How does a small protein grip a surface that is both greasy and charged? This site sets leucines and aromatic rings beside arginines, so a binder has to cover the former while offering polar partners to the latter. Our target is a DUF2794 domain-containing protein, and our binder is a nanobody. Every structure here is a prediction, and every effect on binding is judged from how a model rates the interface, with nothing measured.

The target sequence: MSIQDLSGAFNASQPQNAGKPGPVFFERKELELILRLYGQHVASGDWRDYAIDQLADAVAFNIFRRSNEAPLYRIEKRPSLARKQGAFAVFNQAGMILKRGRELGPVLAVLDKRRFDVL

The starting nanobody: DVQLVESGGGVVQPGGSLRLSCVASGYTSDILIMGWYRQAPGKEREKVAHIILGVYFNYADSAKGRFTISRDESKNTVYLQMNSLRPEDTAAYYCRALLLSDNRFYWGQGTLVTVSS

The predicted pose of the binder on its target:
Amino acid sequence: MSIQDLSGAFNASQPQNAGKPGPVFFERKELELILRLYGQHVASGDWRDYAIDQLADAVAFNIFRRSNEAPLYRIEKRPSLARKQGAFAVFNQAGMILKRGRELGPVLAVLDKRRFDVL
Amino acid sequence: DVQLVESGGGVVQPGGSLRLSCVASGYTSDILIMGWYRQAPGKEREKVAHIILGVYFNYADSAKGRFTISRDESKNTVYLQMNSLRPEDTAAYYCRALLLSDNRFYWGQGTLVTVSS
């Protein structure tokens, strides 16, 4: 029962929501962009599973090659950064930022599958 | 909210086939992913197959080539056709859906599949 089953109901049991900003979630257009990218890569191989983590101040879509490893990539929405470096970011498996920005589409482009093209 | 109801489980011999169904009802226009997981006794729940955005199909390695996920175009129903069943496929099979409105997964109650001679 530990898979994504708790991610959605998670809000109240974690750190006290001192600022009371309400839960963060991906909007329809955002989640559709993420899922389109995911679905295209799933057809080509290495993106085997995923999870959505809801935090007090962010939401993240995690992409796994294997369930016993850290995520290959994490796609994060953090609204508190929207007017700074941008609300959206992609992290690699080491937890380093590959791209941050104000618009999700350009940020997701860092995961363009052409990086894995062979010919 | 969304309710998912599985059916089609049962007892079959090795090499046999079963077709599972999952019917989604309620607030179904916001379902972005539907699919199947399974849990054998004493093991963690694992992905079997899912359909992303209605058009991207994905299978676990253990299911590829033997199981086929499909959907009814006019209904919020997904199917899992399971062929060449093996004793290790014995598990409770659960339907799962991702809803847009809260970015959360919802589960059905499960249907039991037993593969034994």
């Amino acid at each position: 029962m530990s898979i994504q089953d708790l991610s959605g109901a998670f809000n109240a049991s974690q750190p006290q929501n001192a600022g009371k900003p309400g839960p963060v979630f991906f909007e329809r257009k955002e989640l559709e962009l993420i899922l389109r990218l995911y679905g295209q890569h799933v057809a080509s191989g290495d993106w085997r599973d995923y999870a959505i983590d809801q935090l007090a101040d962010a939401v993240a879509f995690n992409i796994f090659r294997r369930s016993n490893e850290a995520p290959l990539y994490r796609i994060e929405k953090r609204p508190s950064l929207a007017r700074k470096q941008g609300a959206f970011a992609v992290f690699n498996q080491a937890g380093m930022i590959l791209k941050r920005g104000r618009e999700l589409g350009p940020v997701l482009a860092v995961l363009d599958k052409r990086r894995f093209d062979v010919l | 909210d969304v309710q998912l109801v599985e059916s089609g489980g049962g007892v079959v011999q090795p090499g046999g086939s079963l077709r599972l169904s999952c019917v989604a009802s309620g607030y179904t226009s916001d379902i972005l992913i539907m699919g199947w997981y399974r849990q054998a006794p004493g093991k963690e729940r694992e992905k079997v197959a899912h359909i992303i955005l209605g058009v991207y199909f994905n299978y676990a390695d253990s299911a590829k080539g033997r199981f086929t996920i499909s959907r009814d175009e006019s209904k919020n129903t997904v199917y899992l056709q399971m062929n060449s069943l093996r004793p290790e496929d014995t598990a409770a099979y659960y339907c799962r859906a991702l809803l847009l409105s809260d970015n959360r997964f919802y589960w059905g109650q499960g249907t039991l599949v037993t593969v034994s001679s």

Numbering runs sequentially along each chain, without any antibody scheme. The binder's CDR1 and CDR2 loops lie largely against a helical stretch of the target, around Leu35, while CDR3 reaches the target's strand residues Tyr50 and Ile52 and its loop residues Phe25 and Phe26. Each step mutates the working design, the best binder we have so far.

We begin with L100F in CDR3, where the binder's leucine rests against the target's Arg28 and Leu31. Should L100F be adopted, the target is predicted to be held more tightly, so we carry it forward. The ring keeps only the Arg28 contact, and the binder's Asp30 loses its salt bridge to that arginine. Perhaps a flat ring suits the arginine's face, but the contacts alone don't explain the gain.

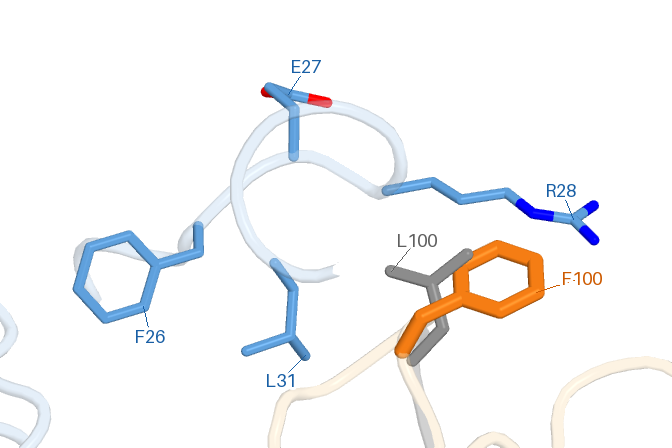
L100F beside the target's Arg28 and Leu31, with the old side chain gray, the new one orange and target residues blue. Dashes in these pictures mark polar contacts in a single prediction; the text counts only contacts that most of the models share.

Next comes F57T, at a CDR2 phenylalanine with no steady target contact. Predicted affinity goes down sharply, and we keep Phe57. The threonine just grazes the target's Val42. The ring may support the binder's own structure, holding its neighbours Tyr56 and Asn58 in place.

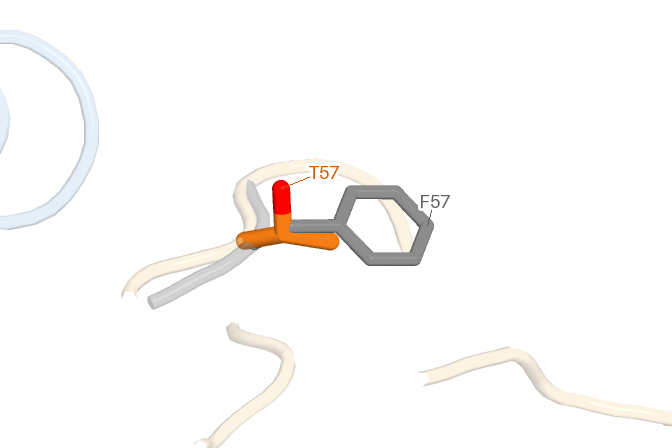
F57T, with no target residue near enough to draw.

Now take N103Q in CDR3. The binder's asparagine lies against the target's Phe25 and hydrogen-bonds to the backbone of Phe26. Bearing N103Q, the binder is expected to bind with about the same strength, and Asn103 stays. Glutamine preserves the bond and adds packing on the target's Phe26 and Leu31. The binder's Asp30 regains its salt bridge, and its Arg96 forms one with the target's Asp49. More contacts, then, need not mean a better interface.

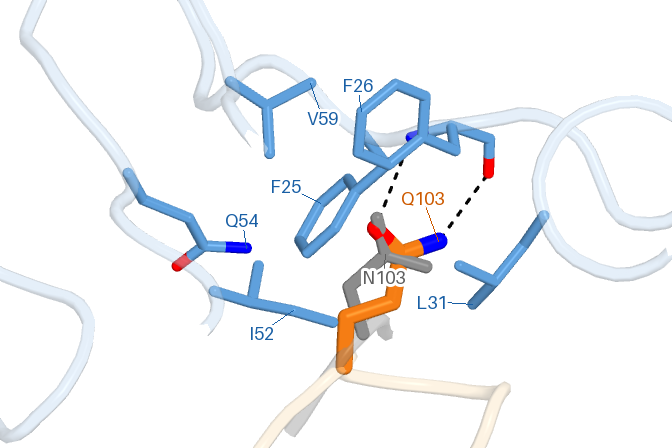
N103Q among the target's Phe25, Phe26, Leu31 and Ile52.

F100G removes the binder's ring from the target's Arg28. It seems to enhance predicted affinity, and Gly100 enters the working design. The glycine only brushes the target from Phe26 to Arg28 and at Leu31, but the pose shifts. Arg28 now takes a backbone hydrogen bond from the binder's Ser29 and the salt bridge from Asp30, while the binder's Asp102 loses a backbone bond to the target's Gln54. Since both phenylalanine and glycine improve on leucine, size alone isn't the rule. Glycine plausibly lets the loop settle differently, giving CDR1 better access to the arginine.

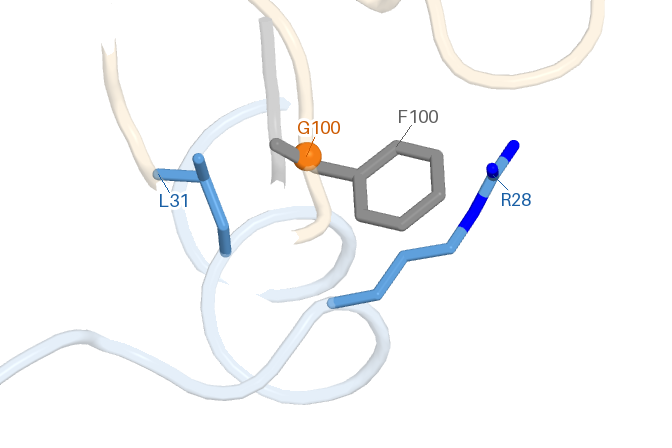
F100G near the target's Arg28 and Leu31.

With D102W+N103L, two polar CDR3 residues turn hydrophobic. Asp102 skims the target's Phe25, and Asn103 packs on Phe25 and Phe26 while bonding to the latter's backbone. The computed call is much worse, and we drop the pair. Both new side chains meet Phe25, but the hydrogen bond is gone, the pose moves, and the binder's Leu98 and Phe105 leave the target's Ile52 and Tyr50. The missing bond is a likely contributor, though we can't separate the mutations.

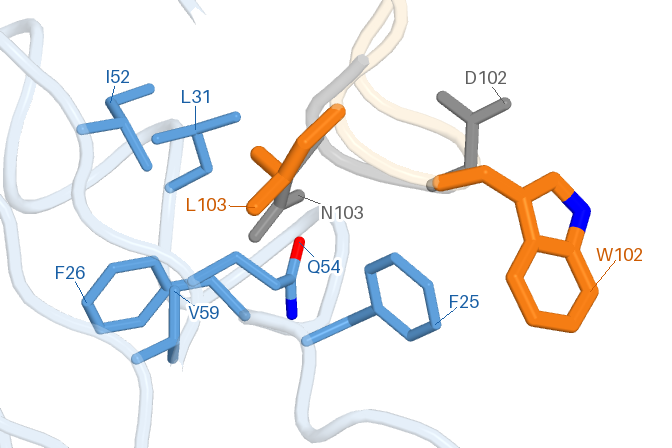
D102W+N103L with the target's Phe25, Phe26 and Ile52.

L53D+G100K introduces two charges. In CDR2, Leu53 sits on the target's Leu35 and Arg36, while Gly100 lightly touches the region around its Arg28. Were this pair adopted, the modelled hold would be far weaker, so we leave it. No reliable pose emerges, and we have no contacts to read. Aspartate might be a poor cover for a leucine, and lysine might be repelled by Arg28.

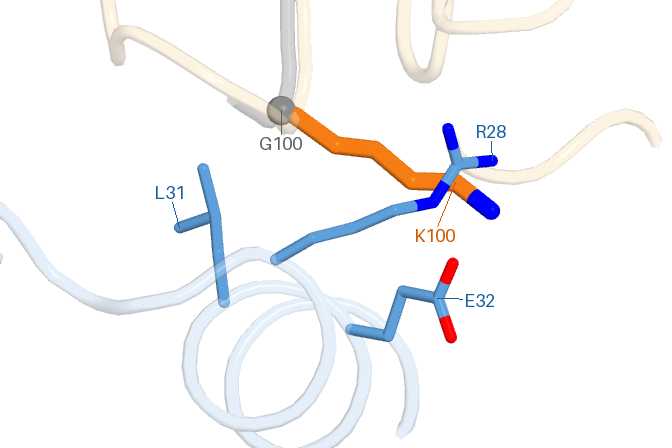
G100K near the target's Arg28, Leu31 and Glu32, with the variant laid onto the earlier pose.

In I33Y+L98V, one side chain grows and another shrinks. The binder's Ile33, in CDR1, contacts the target's Leu35 and Tyr50, and its Leu98, in CDR3, contacts the target's Ile52. Predicted affinity falls steeply, and both originals stay. The tyrosine keeps Tyr50 but loses Leu35, and the valine only grazes Leu31 and Tyr50. The pose shifts, and the binder's Arg96 loses its hydrogen bond to Tyr50. This hydrophobic centre probably depends on closely matched shapes.

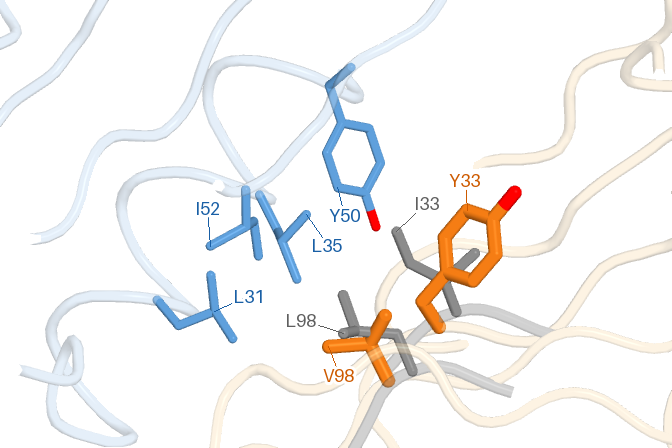
I33Y+L98V with the target's Leu31, Leu35, Tyr50 and Ile52.

We return to N103Q, now alongside Gly100, with the asparagine touching the target's Phe25 and Phe26 and bonded to the Phe26 backbone. Bearing glutamine, this binder is predicted to bind less strongly, and we set it aside. The bond survives and the target's Leu31 is reached, but the pose shifts, costing the binder its contacts from Ser29 to Arg28 and from Leu32 to Glu32. The extra methylene may be harder to accommodate in this version of the loop.

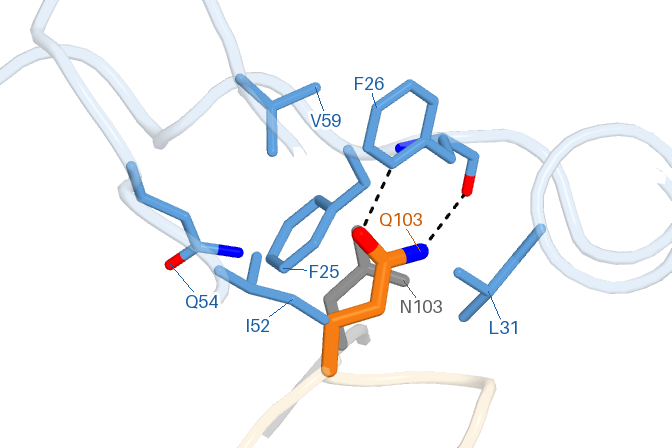
N103Q beside the target's Phe25, Phe26 and Leu31.

N103T replaces that same backbone-bonded amide with a short, branched alcohol. It seems to diminish modelled affinity greatly, so Asn103 remains. Threonine packs on the target's Phe26 and Ile52 and bonds to its Gln54, giving up Phe25 and the backbone bond. Because this is a single mutation, it suggests more directly that the amide's placement matters.

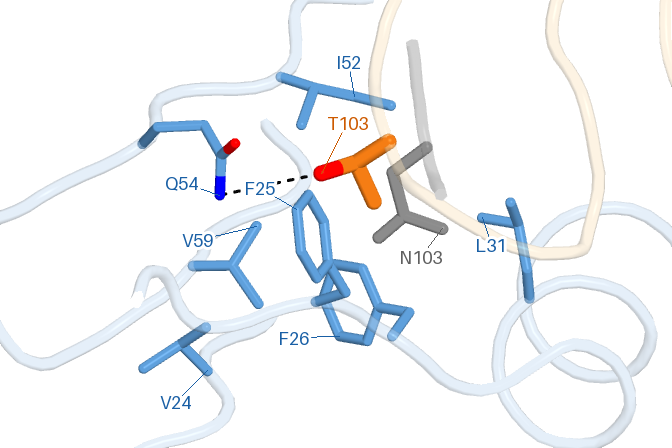
N103T among the target's Phe25, Phe26, Ile52 and Gln54.

Over in CDR1, D30E lengthens the acid that pairs with the target's Arg28. The computed call is no real difference, and we stay with Asp30. Glutamate makes the same salt bridge, presumably because the flexible arginine can meet either length.

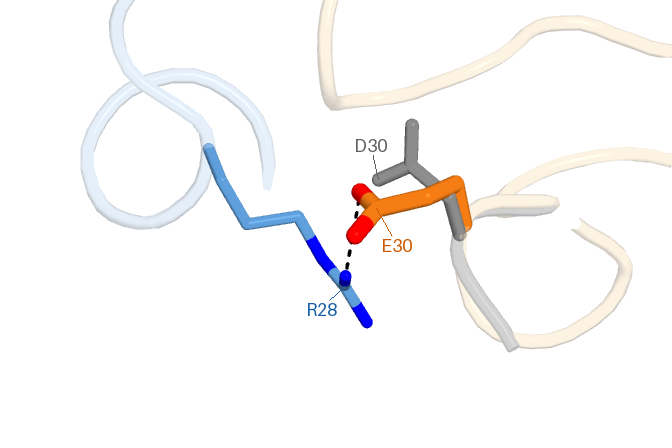
D30E with the target's Arg28.

Nearby, L32P changes a binder leucine that spans the target's Leu31, Glu32 and Leu35. If L32P is adopted, we expect the target to be held more weakly, so it goes no further. Proline retains only Leu35, and the binder's Ser29 loses its bond to Arg28, despite small gains elsewhere. Proline likely covers too little of the helix, and may also constrain CDR1.

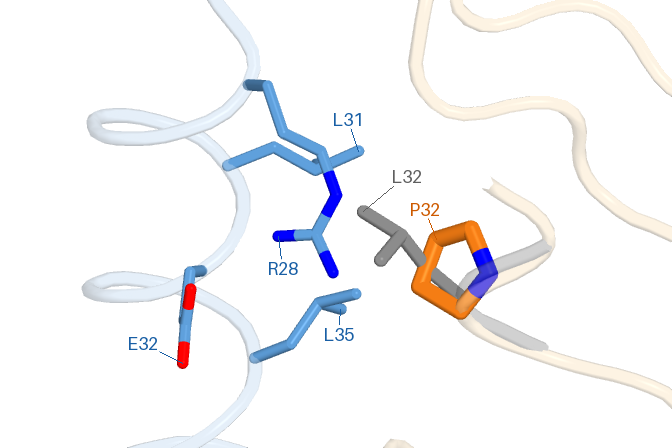
L32P against the target's Arg28, Leu31, Glu32 and Leu35.

G100V+N103L replaces the binder's lightly touching glycine and the asparagine bonded to the target's Phe26. Predicted affinity drops a long way, and neither mutation is kept. Valine packs on the target's Arg28 and Leu31, and leucine on its Phe25, Ile52 and Gln54, but the backbone bond disappears and the pose shifts. Lost hydrogen bonding, a stiffer loop, or both could be responsible.

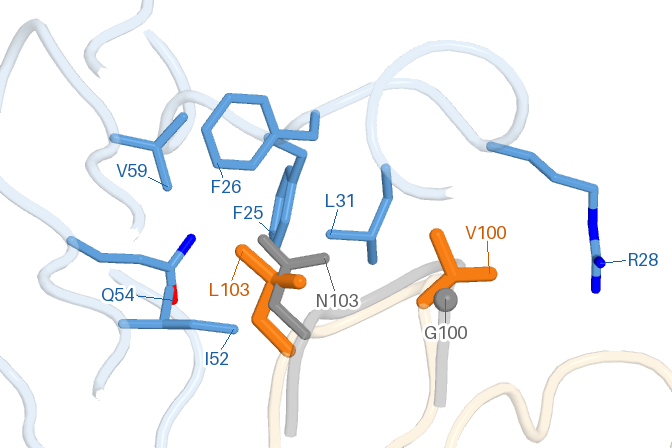
G100V+N103L near the target's Phe25, Arg28, Leu31 and Ile52, with the old binder laid onto the new pose.

G100I+D102A alters two light contacts, the binder's glycine near the target's Arg28 and its aspartate near Phe25. With these substitutions, the binder is computed to bind far less strongly, and the working design stands. Isoleucine packs on Arg28, alanine still only skims Phe25, and the binder's Leu32 loses the target's Glu32. Branched side chains may suit position 100 poorly, although neither valine nor isoleucine is tested alone.

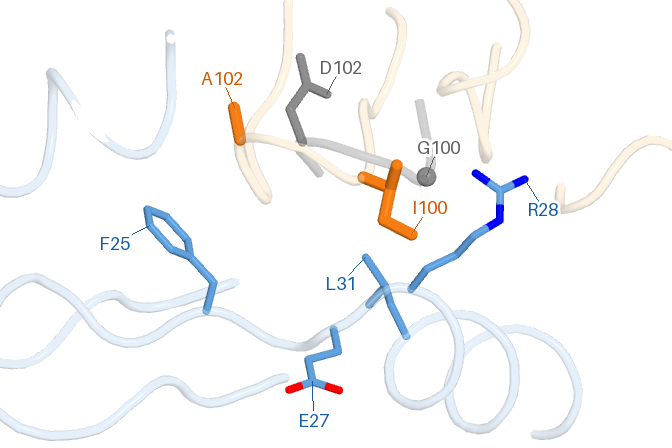
G100I+D102A with the target's Phe25, Glu27, Arg28 and Leu31.

S101R+D102Y also changes CDR3, where Ser101 has no steady contact and Asp102 just reaches the target's Phe25. The pair seems to enhance predicted affinity, and both join the working design. Tyrosine now packs on Phe25, while arginine finds no lasting partner. Aromatic packing is an appealing explanation, and tryptophan's earlier setback came together with the loss of Asn103. Still, the arginine could contribute indirectly, so the credit is shared.

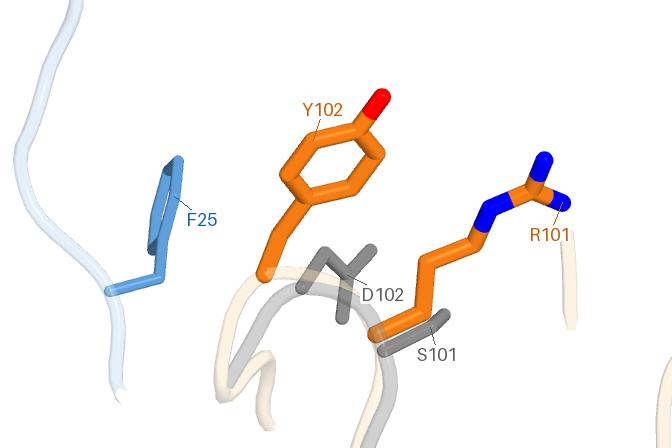
S101R+D102Y beside the target's Phe25.

In this new setting, N103Q again replaces the asparagine that holds the target's Phe25 and Phe26. The computed call is worse, and we retain Asn103. Glutamine keeps the backbone bond and adds the target's Leu31 and Ile52, so the contacts offer no clear reason for the decline.

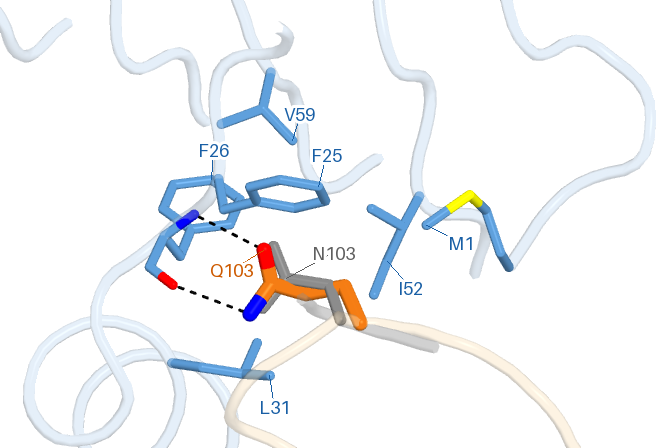
N103Q with the target's Phe25, Phe26, Leu31 and Ile52.

I52V trims the binder's own Ile52, in CDR2, which rests on the target's Leu35 and Tyr38. Should it be adopted, the predicted hold would be about equally tight, and we keep isoleucine. Valine maintains both contacts and adds the target's Gly39. Other binder residues gain some packing, while Ser29 loses its bond to Arg28, and these changes may roughly cancel.

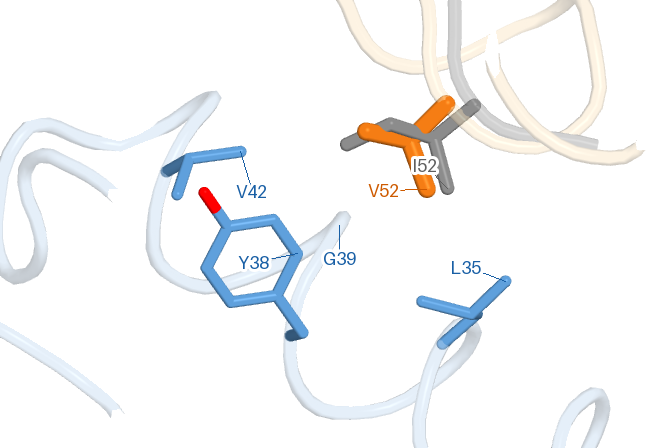
I52V against the target's Leu35, Tyr38, Gly39 and Val42.

I33W+L53K changes two binder residues that share the target's Leu35, with Ile33 also touching Tyr50 and Leu53 touching Arg36. Predicted affinity goes down heavily, and the pair is discarded. The model finds no dependable pose. Tryptophan could crowd the centre, and lysine would bring positive charge toward Arg36, but both ideas are conjecture.

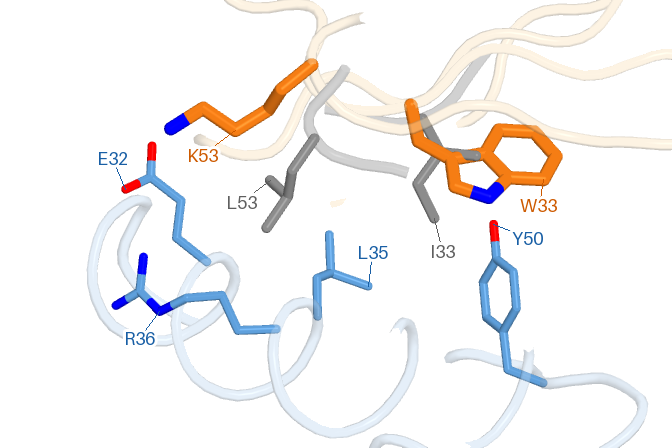
I33W+L53K near the target's Glu32, Leu35, Arg36 and Tyr50, with the variant laid onto the earlier pose.

Our best design is therefore L100G+S101R+D102Y relative to the start. It has a confidently modelled interface and is predicted to bind far better than the starting nanobody.

Its sequence: DVQLVESGGGVVQPGGSLRLSCVASGYTSDILIMGWYRQAPGKEREKVAHIILGVYFNYADSAKGRFTISRDESKNTVYLQMNSLRPEDTAAYYCRALLGRYNRFYWGQGTLVTVSS

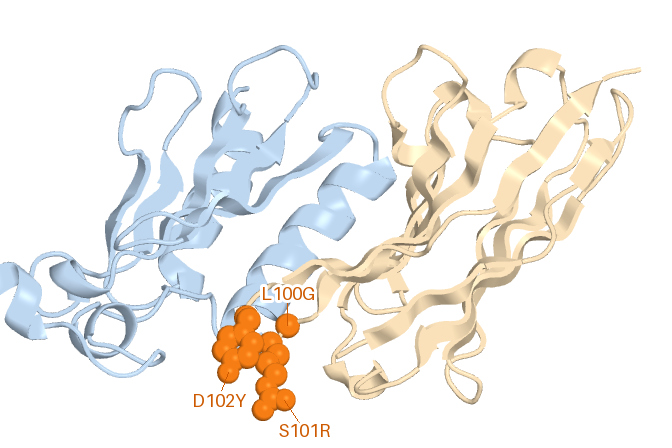
The final complex, with the target pale blue, the binder pale orange and side chains that differ from the start as orange spheres.

So what does this target want? The predictions favor aliphatic cover for its Leu35 and the surrounding helix, supplied by the binder's Leu32, Ile33, Leu53 and an isoleucine or valine at 52. The binder's Leu98 and Phe105 cover the target's Ile52 and Tyr50, with Arg96 bonding to that tyrosine. At the edges, the target's Arg28 takes either acid at binder position 30, and its Arg48 pairs with the framework's Asp61. In CDR3, the predictions favor glycine at 100, tyrosine at 102 together with arginine at 101, and asparagine at 103 to reach the target's Phe26 backbone.

They argue against proline at binder position 32, threonine at 57, and replacing Asn103. On the weaker evidence of paired mutations, they also discourage large rings at 33, charges at 53, and valine, isoleucine or lysine at 100. Above all, the predictions favor keeping the hydrophobic centre and its polar anchors in register over simply adding contacts.